# Mutations in a nanobody facing an acidic site on an intein-domain protein

Carboxylates are costly to bury: a binder that covers them must replace the water they lose. The site examined here, on a bacterial intein C-terminal splicing domain-containing protein, posed this problem repeatedly, with aspartates and glutamates interspersed among aromatic rings and polar amides. The binder was a nanobody (VHH). Structures and binding outcomes were all computed, and none was measured.

Target sequence: MDYYQIPSLSSVYLEDSYVLAIHEHDDRLVFDLDVVLTENHPFYNQPKEGEQYCYKRALLRFSGVSYIEWVHRRFVKFTDAAGESDYGNIDVFSKEGDCCALAGDWGEVKVKCSTIELTFVDYD

Starting nanobody: QVQLQESGGGLVQPGGSLRLSCAASGSTSNIRRYGWYRQPPGKQREWVATITVYDITYYADSVKGRFAISRDNAKNTVYLQMNDLKPEDTAVYYCNARERKVPSWGQGTQVTVSS

Computed backbone of the complex, before any changes:
Amino acid sequence: MDYYQIPSLSSVYLEDSYVLAIHEHDDRLVFDLDVVLTENHPFYNQPKEGEQYCYKRALLRFSGVSYIEWVHRRFVKFTDAAGESDYGNIDVFSKEGDCCALAGDWGEVKVKCSTIELTFVDYD
Amino acid sequence: QVQLQESGGGLVQPGGSLRLSCAASGSTSNIRRYGWYRQPPGKQREWVATITVYDITYYADSVKGRFAISRDNAKNTVYLQMNDLKPEDTAVYYCNARERKVPSWGQGTQVTVSS
């Protein structure tokens, strides 16, 4: 199934979102993102001047993880002229049952998990 | 700065094919991905296809299996091969290049699919 069929991911565009960090801990896999929001997302704002999309800081969390397999890793930062850095994008995200496959410039990972959620970094 | 120039648009019958080209010039060494977007008559610009500097490709659902994005690094040129064209593919097609969040756009090339 395609990732936008997952309710918390239905109004985002991961292929042009930027991975800022990847964290593994016990039963959790977390991608720290500058996530692209589509116009239908509740937190959507007009893109900043000069930027193509609306970007928001968010955590993509895989919880209840029973299995993580790194097909390969390449944690090499890209840095732009303004000094901002990332590991690239989430170019592939597919899900069949409880198994997800994600890939990008940072590598390729397979994860089996019970819960997938996107949590925005704080606007309270 | 990156300059983009599209070519290859035109009038074609349904079921036909076209190949679009996008020549990139200027400071291209920091470009991380190229894309094709299109703007149908009276509609907003929409994404069509992306190719990364590692030659990984992605497509909008509406064009999967019919369109192919590719590039020739030696010529600094990105291509969009469009097969089995349909009237709903009628649009101005734009080449896009991104260093990170900041895009560069071409001026567009018209594709018209009509019987």

Numbering ran sequentially along each chain, without an antibody numbering scheme. In the starting model, the binder's CDR1, CDR2 and CDR3 all reached the target, as did several framework residues. Every mutation was in the binder, and each mutant was built on, and compared with, the best design so far.

## R32S/R33G

Predicted affinity for R32S/R33G was far lower than for the starting design. In CDR1, R32 had rested against target F78 and formed a salt bridge with D86, while R33 had paired with target D16 and D91 and hydrogen-bonded to N89 and the E15 backbone. The mutant could not be placed reliably. Serine and glycine lack both charge and reach, a likely cause, although the two losses could not be separated.

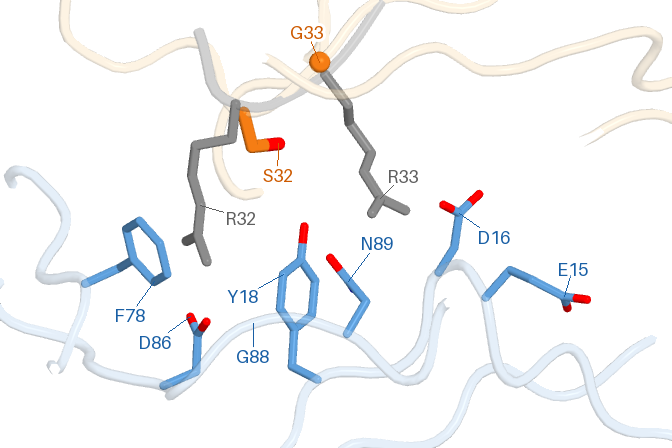
R32S/R33G laid onto the earlier pose near target D16, F78 and D86, with old side chains gray, new ones orange and target residues blue. Only one of the repeated predictions is pictured each time, with dashes for its possible hydrogen bonds; some don't hold up in repeat predictions, and the text doesn't count them.

## R33E/V102I

With R33E/V102I, modelled affinity diminished sharply. R33 had bridged target D16 and D91, whereas V102 in CDR3 had only grazed target G50. No dependable binding geometry emerged. Repulsion between the new glutamate and the two aspartates was the plausible explanation, but the isoleucine was not tested alone.

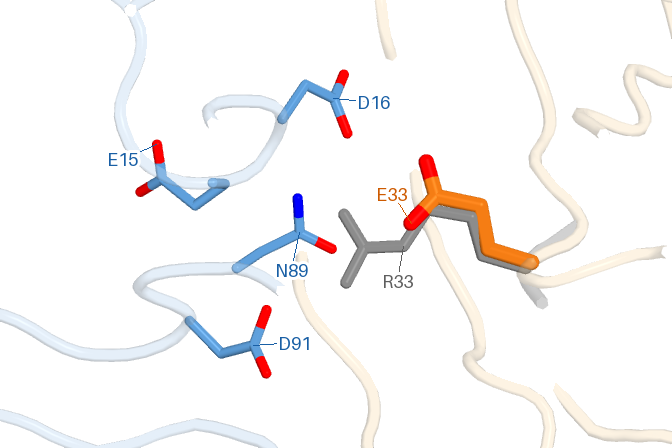
R33E with target E15, D16, N89 and D91.

## R98H

Relative to the best design so far, R98H made the predicted interaction weaker. This CDR3 arginine had formed a salt bridge with target D16 and a hydrogen bond with Q52, and without it the pose became uncertain. Histidine is shorter and mostly uncharged at neutral pH, so it probably could not sustain the ion pair.

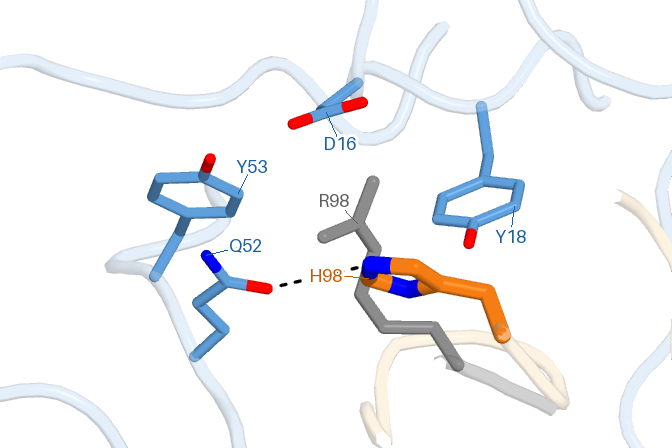
R98H with target D16, Y18, Q52 and Y53.

## V102P

V102P gave a nanobody expected to bind much more loosely. The valine's slight contact with target G50 could hardly account for this, and the mutant had no reliable pose to inspect. Proline removes a backbone NH and restricts torsion, so it may have distorted CDR3 beside K101, whose backbone hydrogen-bonded to that of target Q52.

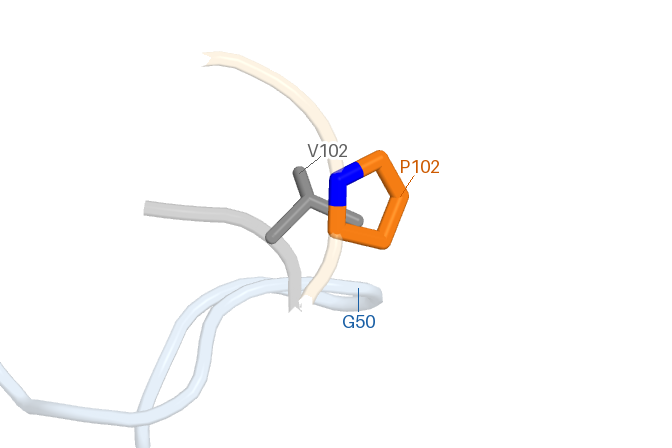
V102P laid onto the earlier pose beside target G50.

## Y58H/R100N

For Y58H/R100N, computed affinity was lower. Y58 in CDR2 had lain against target D91 and hydrogen-bonded to it. R100 in CDR3 had stretched along target Y18, D80, E84 and D86, forming a salt bridge with D86 and a hydrogen bond to the S85 backbone. The mutant's placement was unresolved. A short, neutral asparagine seemed ill suited to that acidic cluster, though the smaller ring at 58 could also have contributed.

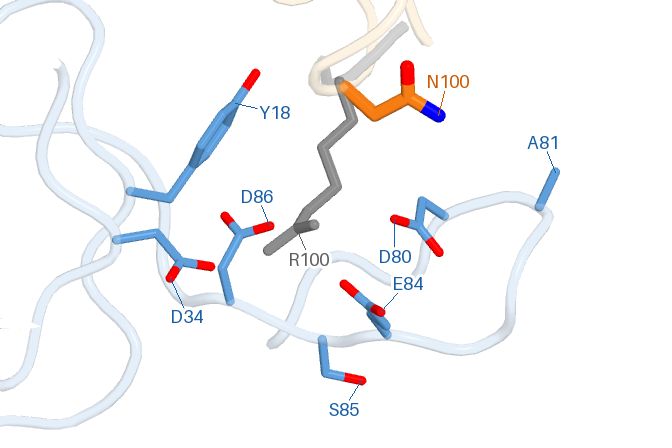
R100N with target Y18, D80, E84 and D86.

## R98K/R100I

Predicted affinity fell steeply with R98K/R100I. The two CDR3 arginines had paired with target D16 and D86, respectively, and the mutant found no convincing pose. Lysine preserved the charge at 98 but not the flat, multiply donating guanidinium group, while isoleucine offered the carboxylates around 100 no polar partner. Either could have been costly.

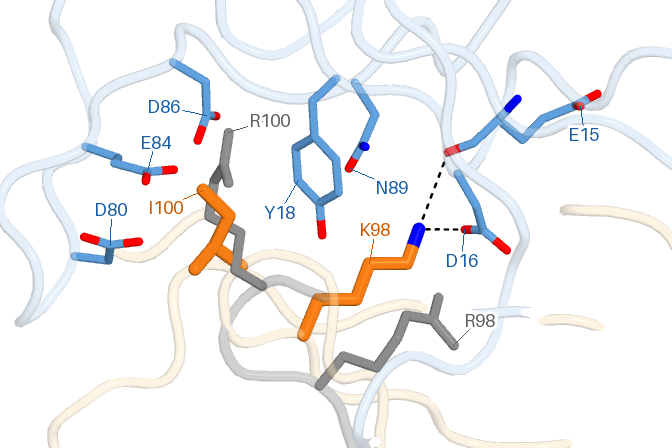
R98K/R100I with target D16, Y18, D80 and D86.

## R32P/R100E

R32P/R100E made the modelled interaction far weaker. Both arginines had formed salt bridges with target D86, and the new contacts could not be established. Proline presumably constrained CDR1 as well as removing a charge, while glutamate would have brought a like charge toward target D80, E84 and D86.

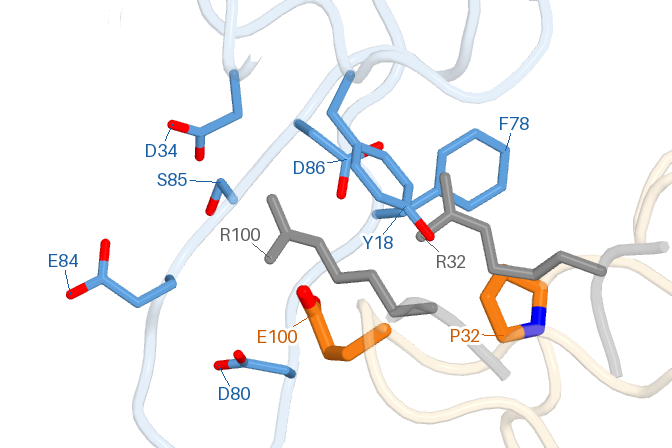
R32P/R100E with target F78, D80, E84 and D86.

## R100T/V102H

The R100T/V102H mutant was predicted to be a looser binder than the best design so far. It exchanged the extensively engaged R100 and the marginal V102, and its orientation on the target was unclear. Threonine can hydrogen-bond but probably could not span the distance to target D86. The histidine's own effect remained unknown.

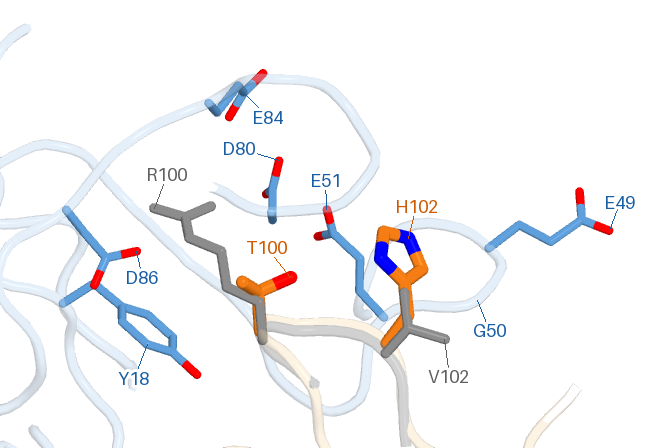
R100T/V102H with target Y18, G50, D80 and D86.

## Y58S/N96Y

Expected affinity was lower for Y58S/N96Y. Y58 had hydrogen-bonded to target D91, and N96, at the base of CDR3, to target Q52. No trustworthy pose was obtained. Serine may have held its hydroxyl too far from D91, or the bulky tyrosine may have crowded the approach to Q52.

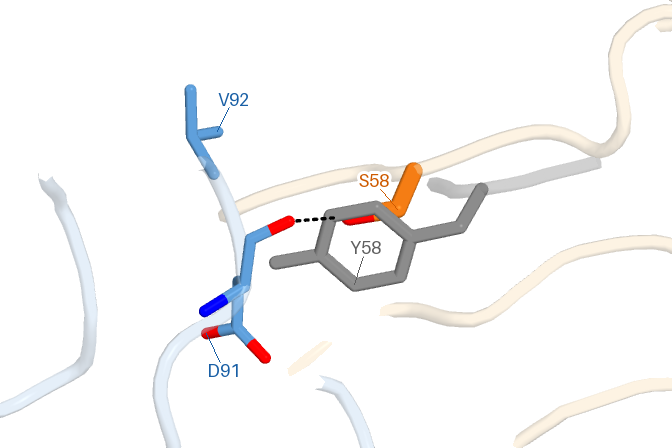
Y58S with target D91 and V92.

## N30I/V53A

With N30I/V53A, predicted affinity improved, and this mutant became the best design so far. Position 30 in CDR1 made no persistent target contact before or after. In CDR2, V53 had made none either, but A53 settled against target F78. Elsewhere, framework D61 was no longer near the like-charged target D2. The smaller side chain may have let CDR2 approach the phenyl ring, although neither mutation was isolated.

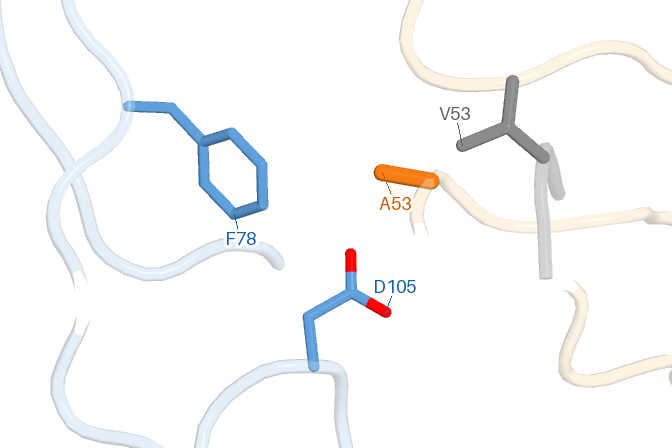
V53A with target F78 and D105.

## V102T/P103E

Relative to the N30I/V53A design, V102T/P103E weakened the computed interaction. T102 brushed target G50 as valine had, and E103 kept the proline's contact with target Q52 while adding a hydrogen bond. Other contacts shifted: binder R33 traded a salt bridge with target D105 for one with D16, and R100 lost one with target D34. Added negative charge on an acidic surface may have outweighed the new hydrogen bond.

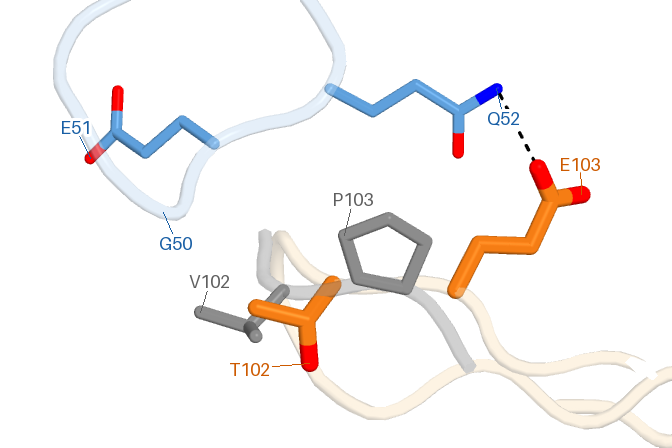
V102T/P103E with target G50, E51 and Q52.

## S29Y/Y54V

S29Y/Y54V yielded a looser binder in the prediction. In CDR1, Y29 reached target T79, D80 and A81, where serine had made no lasting contact. In CDR2, V54 stayed against target R74 and D105 but lost the tyrosine's contact with F78. Binder R33 also lost its salt bridge with target D105. The added CDR1 surface apparently did not compensate, and the missing aromatic contact was one possible reason.

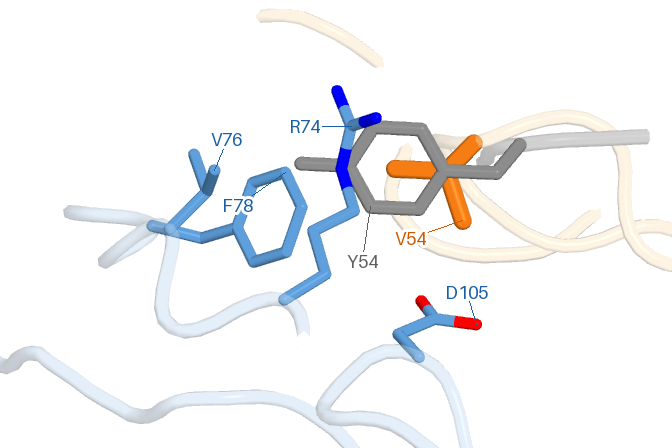
Y54V with target R74, V76, F78 and D105.

## P103Y

Predicted affinity for P103Y was far higher, and the mutation was carried forward. Proline had contacted only target Q52. Tyrosine lay against both Q52 and Y53 of the target and hydrogen-bonded to D16. Binder R98 gained a hydrogen bond to the target's E15 backbone, and framework W105 gained one to Q52. Tyrosine probably suited this spot because its ring supplied packing surface while its hydroxyl could donate to a carboxylate.

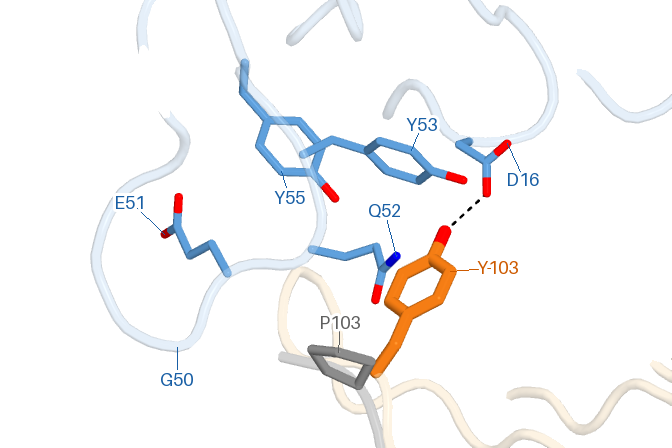
P103Y with target D16, Q52 and Y53.

## R32V/R100M

Modelled affinity dropped greatly with R32V/R100M. V32 still touched target F78, and M100 kept the backbone hydrogen bond to target Y18 and lay against D80 and D86. However, both salt bridges to target D86 disappeared, along with R100's bridge to D34 and its bond to the S85 backbone. Nonpolar contact thus seemed a poor substitute for charge pairing here.

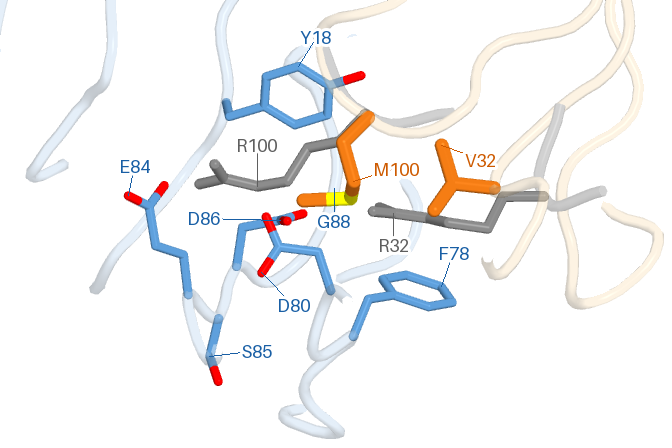
R32V/R100M with target Y18, F78, D80 and D86.

## I30L/E99L

I30L/E99L made the predicted interaction stronger, and both mutations were kept. L30 only skimmed target A81, and position 99 in CDR3 had no stable target contact as either residue. Binder R98 gained a hydrogen bond to target N89, while R100 lost its bond to the S85 backbone. These contacts did not clearly explain the gain. Removing a negative charge between two arginines may have helped attract the acidic target.

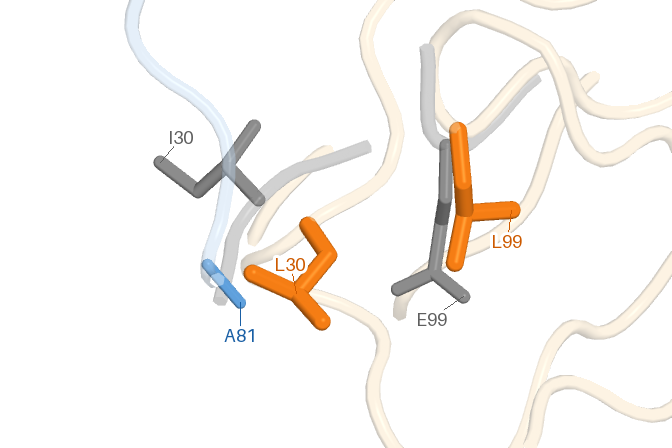
I30L/E99L near target A81, with the old binder laid onto the new pose.

## K101N

The K101N mutant was expected to bind far more loosely than the best design so far. This CDR3 lysine had run along target D34, E51 and Y55, forming a salt bridge with D34, while its backbone bonded to that of Q52. With asparagine, the complex could not be modelled with confidence. This single substitution suggested that the lysine's length, charge or both were needed.

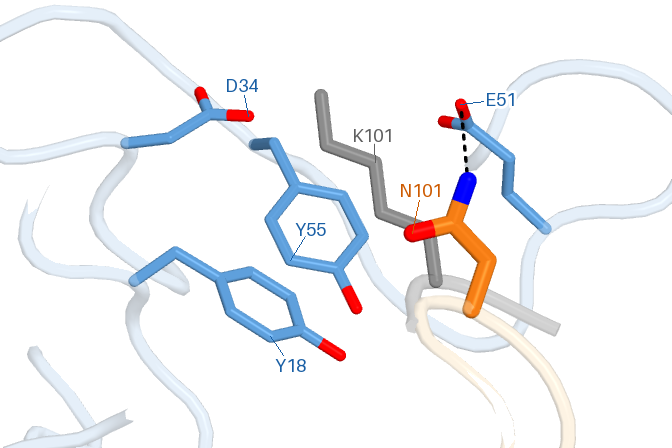
K101N with target Y18, D34, E51 and Y55.

## L30Y/Y103D

Computed affinity for L30Y/Y103D was lower. Y30 gained contact with target D80 and A81. D103 hydrogen-bonded to target Q52 through side chain and backbone, but lost the tyrosine's contacts with target D16 and Y53, and binder W105 lost its bond to Q52. As with glutamate at 103, an acid plausibly suited the neighbourhood of D16 poorly, though both acids were tested alongside another mutation.

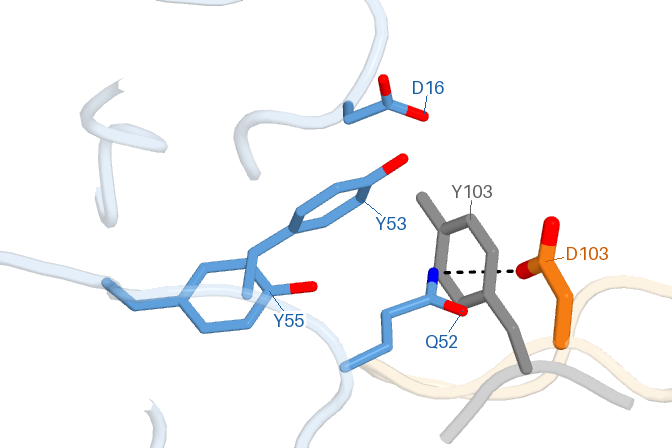
Y103D with target D16, Q52, Y53 and Y55.

## R98E

With R98E, predicted affinity diminished greatly. Arginine had paired with target D16 and hydrogen-bonded to N89 and the E15 backbone. Glutamate instead met target Y18 and formed a hydrogen bond there. Binder R33 took over the bonds to E15 and D16 but gave up target D105, and R100 lost its bridge to target D34. The charge reversal thus appeared to disturb the wider network of ion pairs.

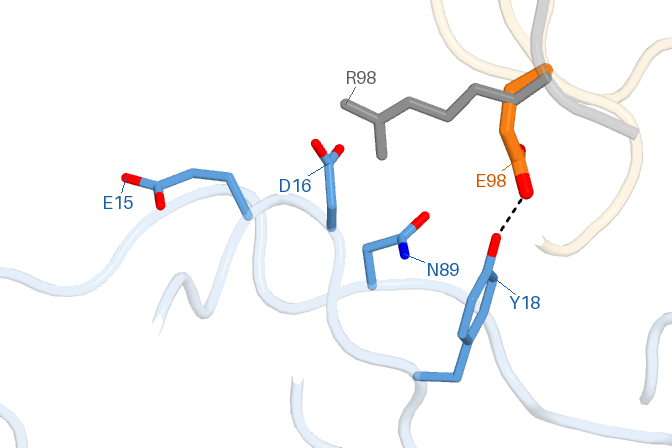
R98E with target E15, D16, Y18 and N89.

## R32Y/R98H

R32Y/R98H made the modelled interaction much weaker. Y32 lay against target Y18 and F78 but lost the salt bridge to D86. H98 only grazed target D16 and Y18, retaining none of the arginine's polar bonds. Extra aromatic contact apparently could not offset two lost charges, consistent with the earlier result for R98H alone.

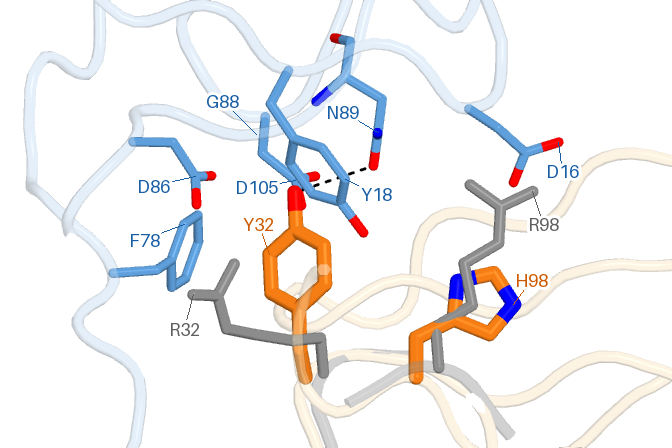
R32Y/R98H with target D16, Y18, F78 and D86.

## The final design and what the target favored

The best design overall carried N30L/V53A/E99L/P103Y. Its predicted affinity was far higher than that of the starting nanobody, and its interface was modelled with confidence.

Final nanobody: QVQLQESGGGLVQPGGSLRLSCAASGSTSLIRRYGWYRQPPGKQREWVATITAYDITYYADSVKGRFAISRDNAKNTVYLQMNDLKPEDTAVYYCNARLRKVYSWGQGTQVTVSS

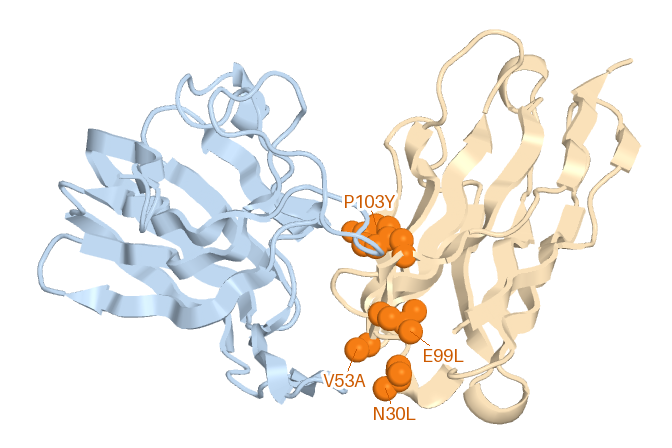
The final complex, with the target pale blue, the binder pale orange and side chains that differ from the start as orange spheres.

The predictions favored long, positively charged side chains facing the target's carboxylates. Binder R32 paired with target D86, R33 with D91 and D105, R98 with D16, R100 with D34 and D86, and K101 with D34. Single mutations supported this at 98 and 101, whereas the evidence at 32, 33 and 100 came from double mutants.

Around these charges, the predictions favored tyrosine at binder position 103, the only isolated gain, where it joined ring packing to a hydrogen bond with target D16. Less directly, they favored a small residue at 53 and a tyrosine at 54 against target F78, a tyrosine at 58 against target D91 and V92, and leucines at 30 and 99.

They disfavored neutralizing or reversing any of the five basic residues, placing an acid at 103, and putting proline at 102. Added aromatic contact from CDR1 did not rescue predicted binding in any mutant that also gave up an established interaction.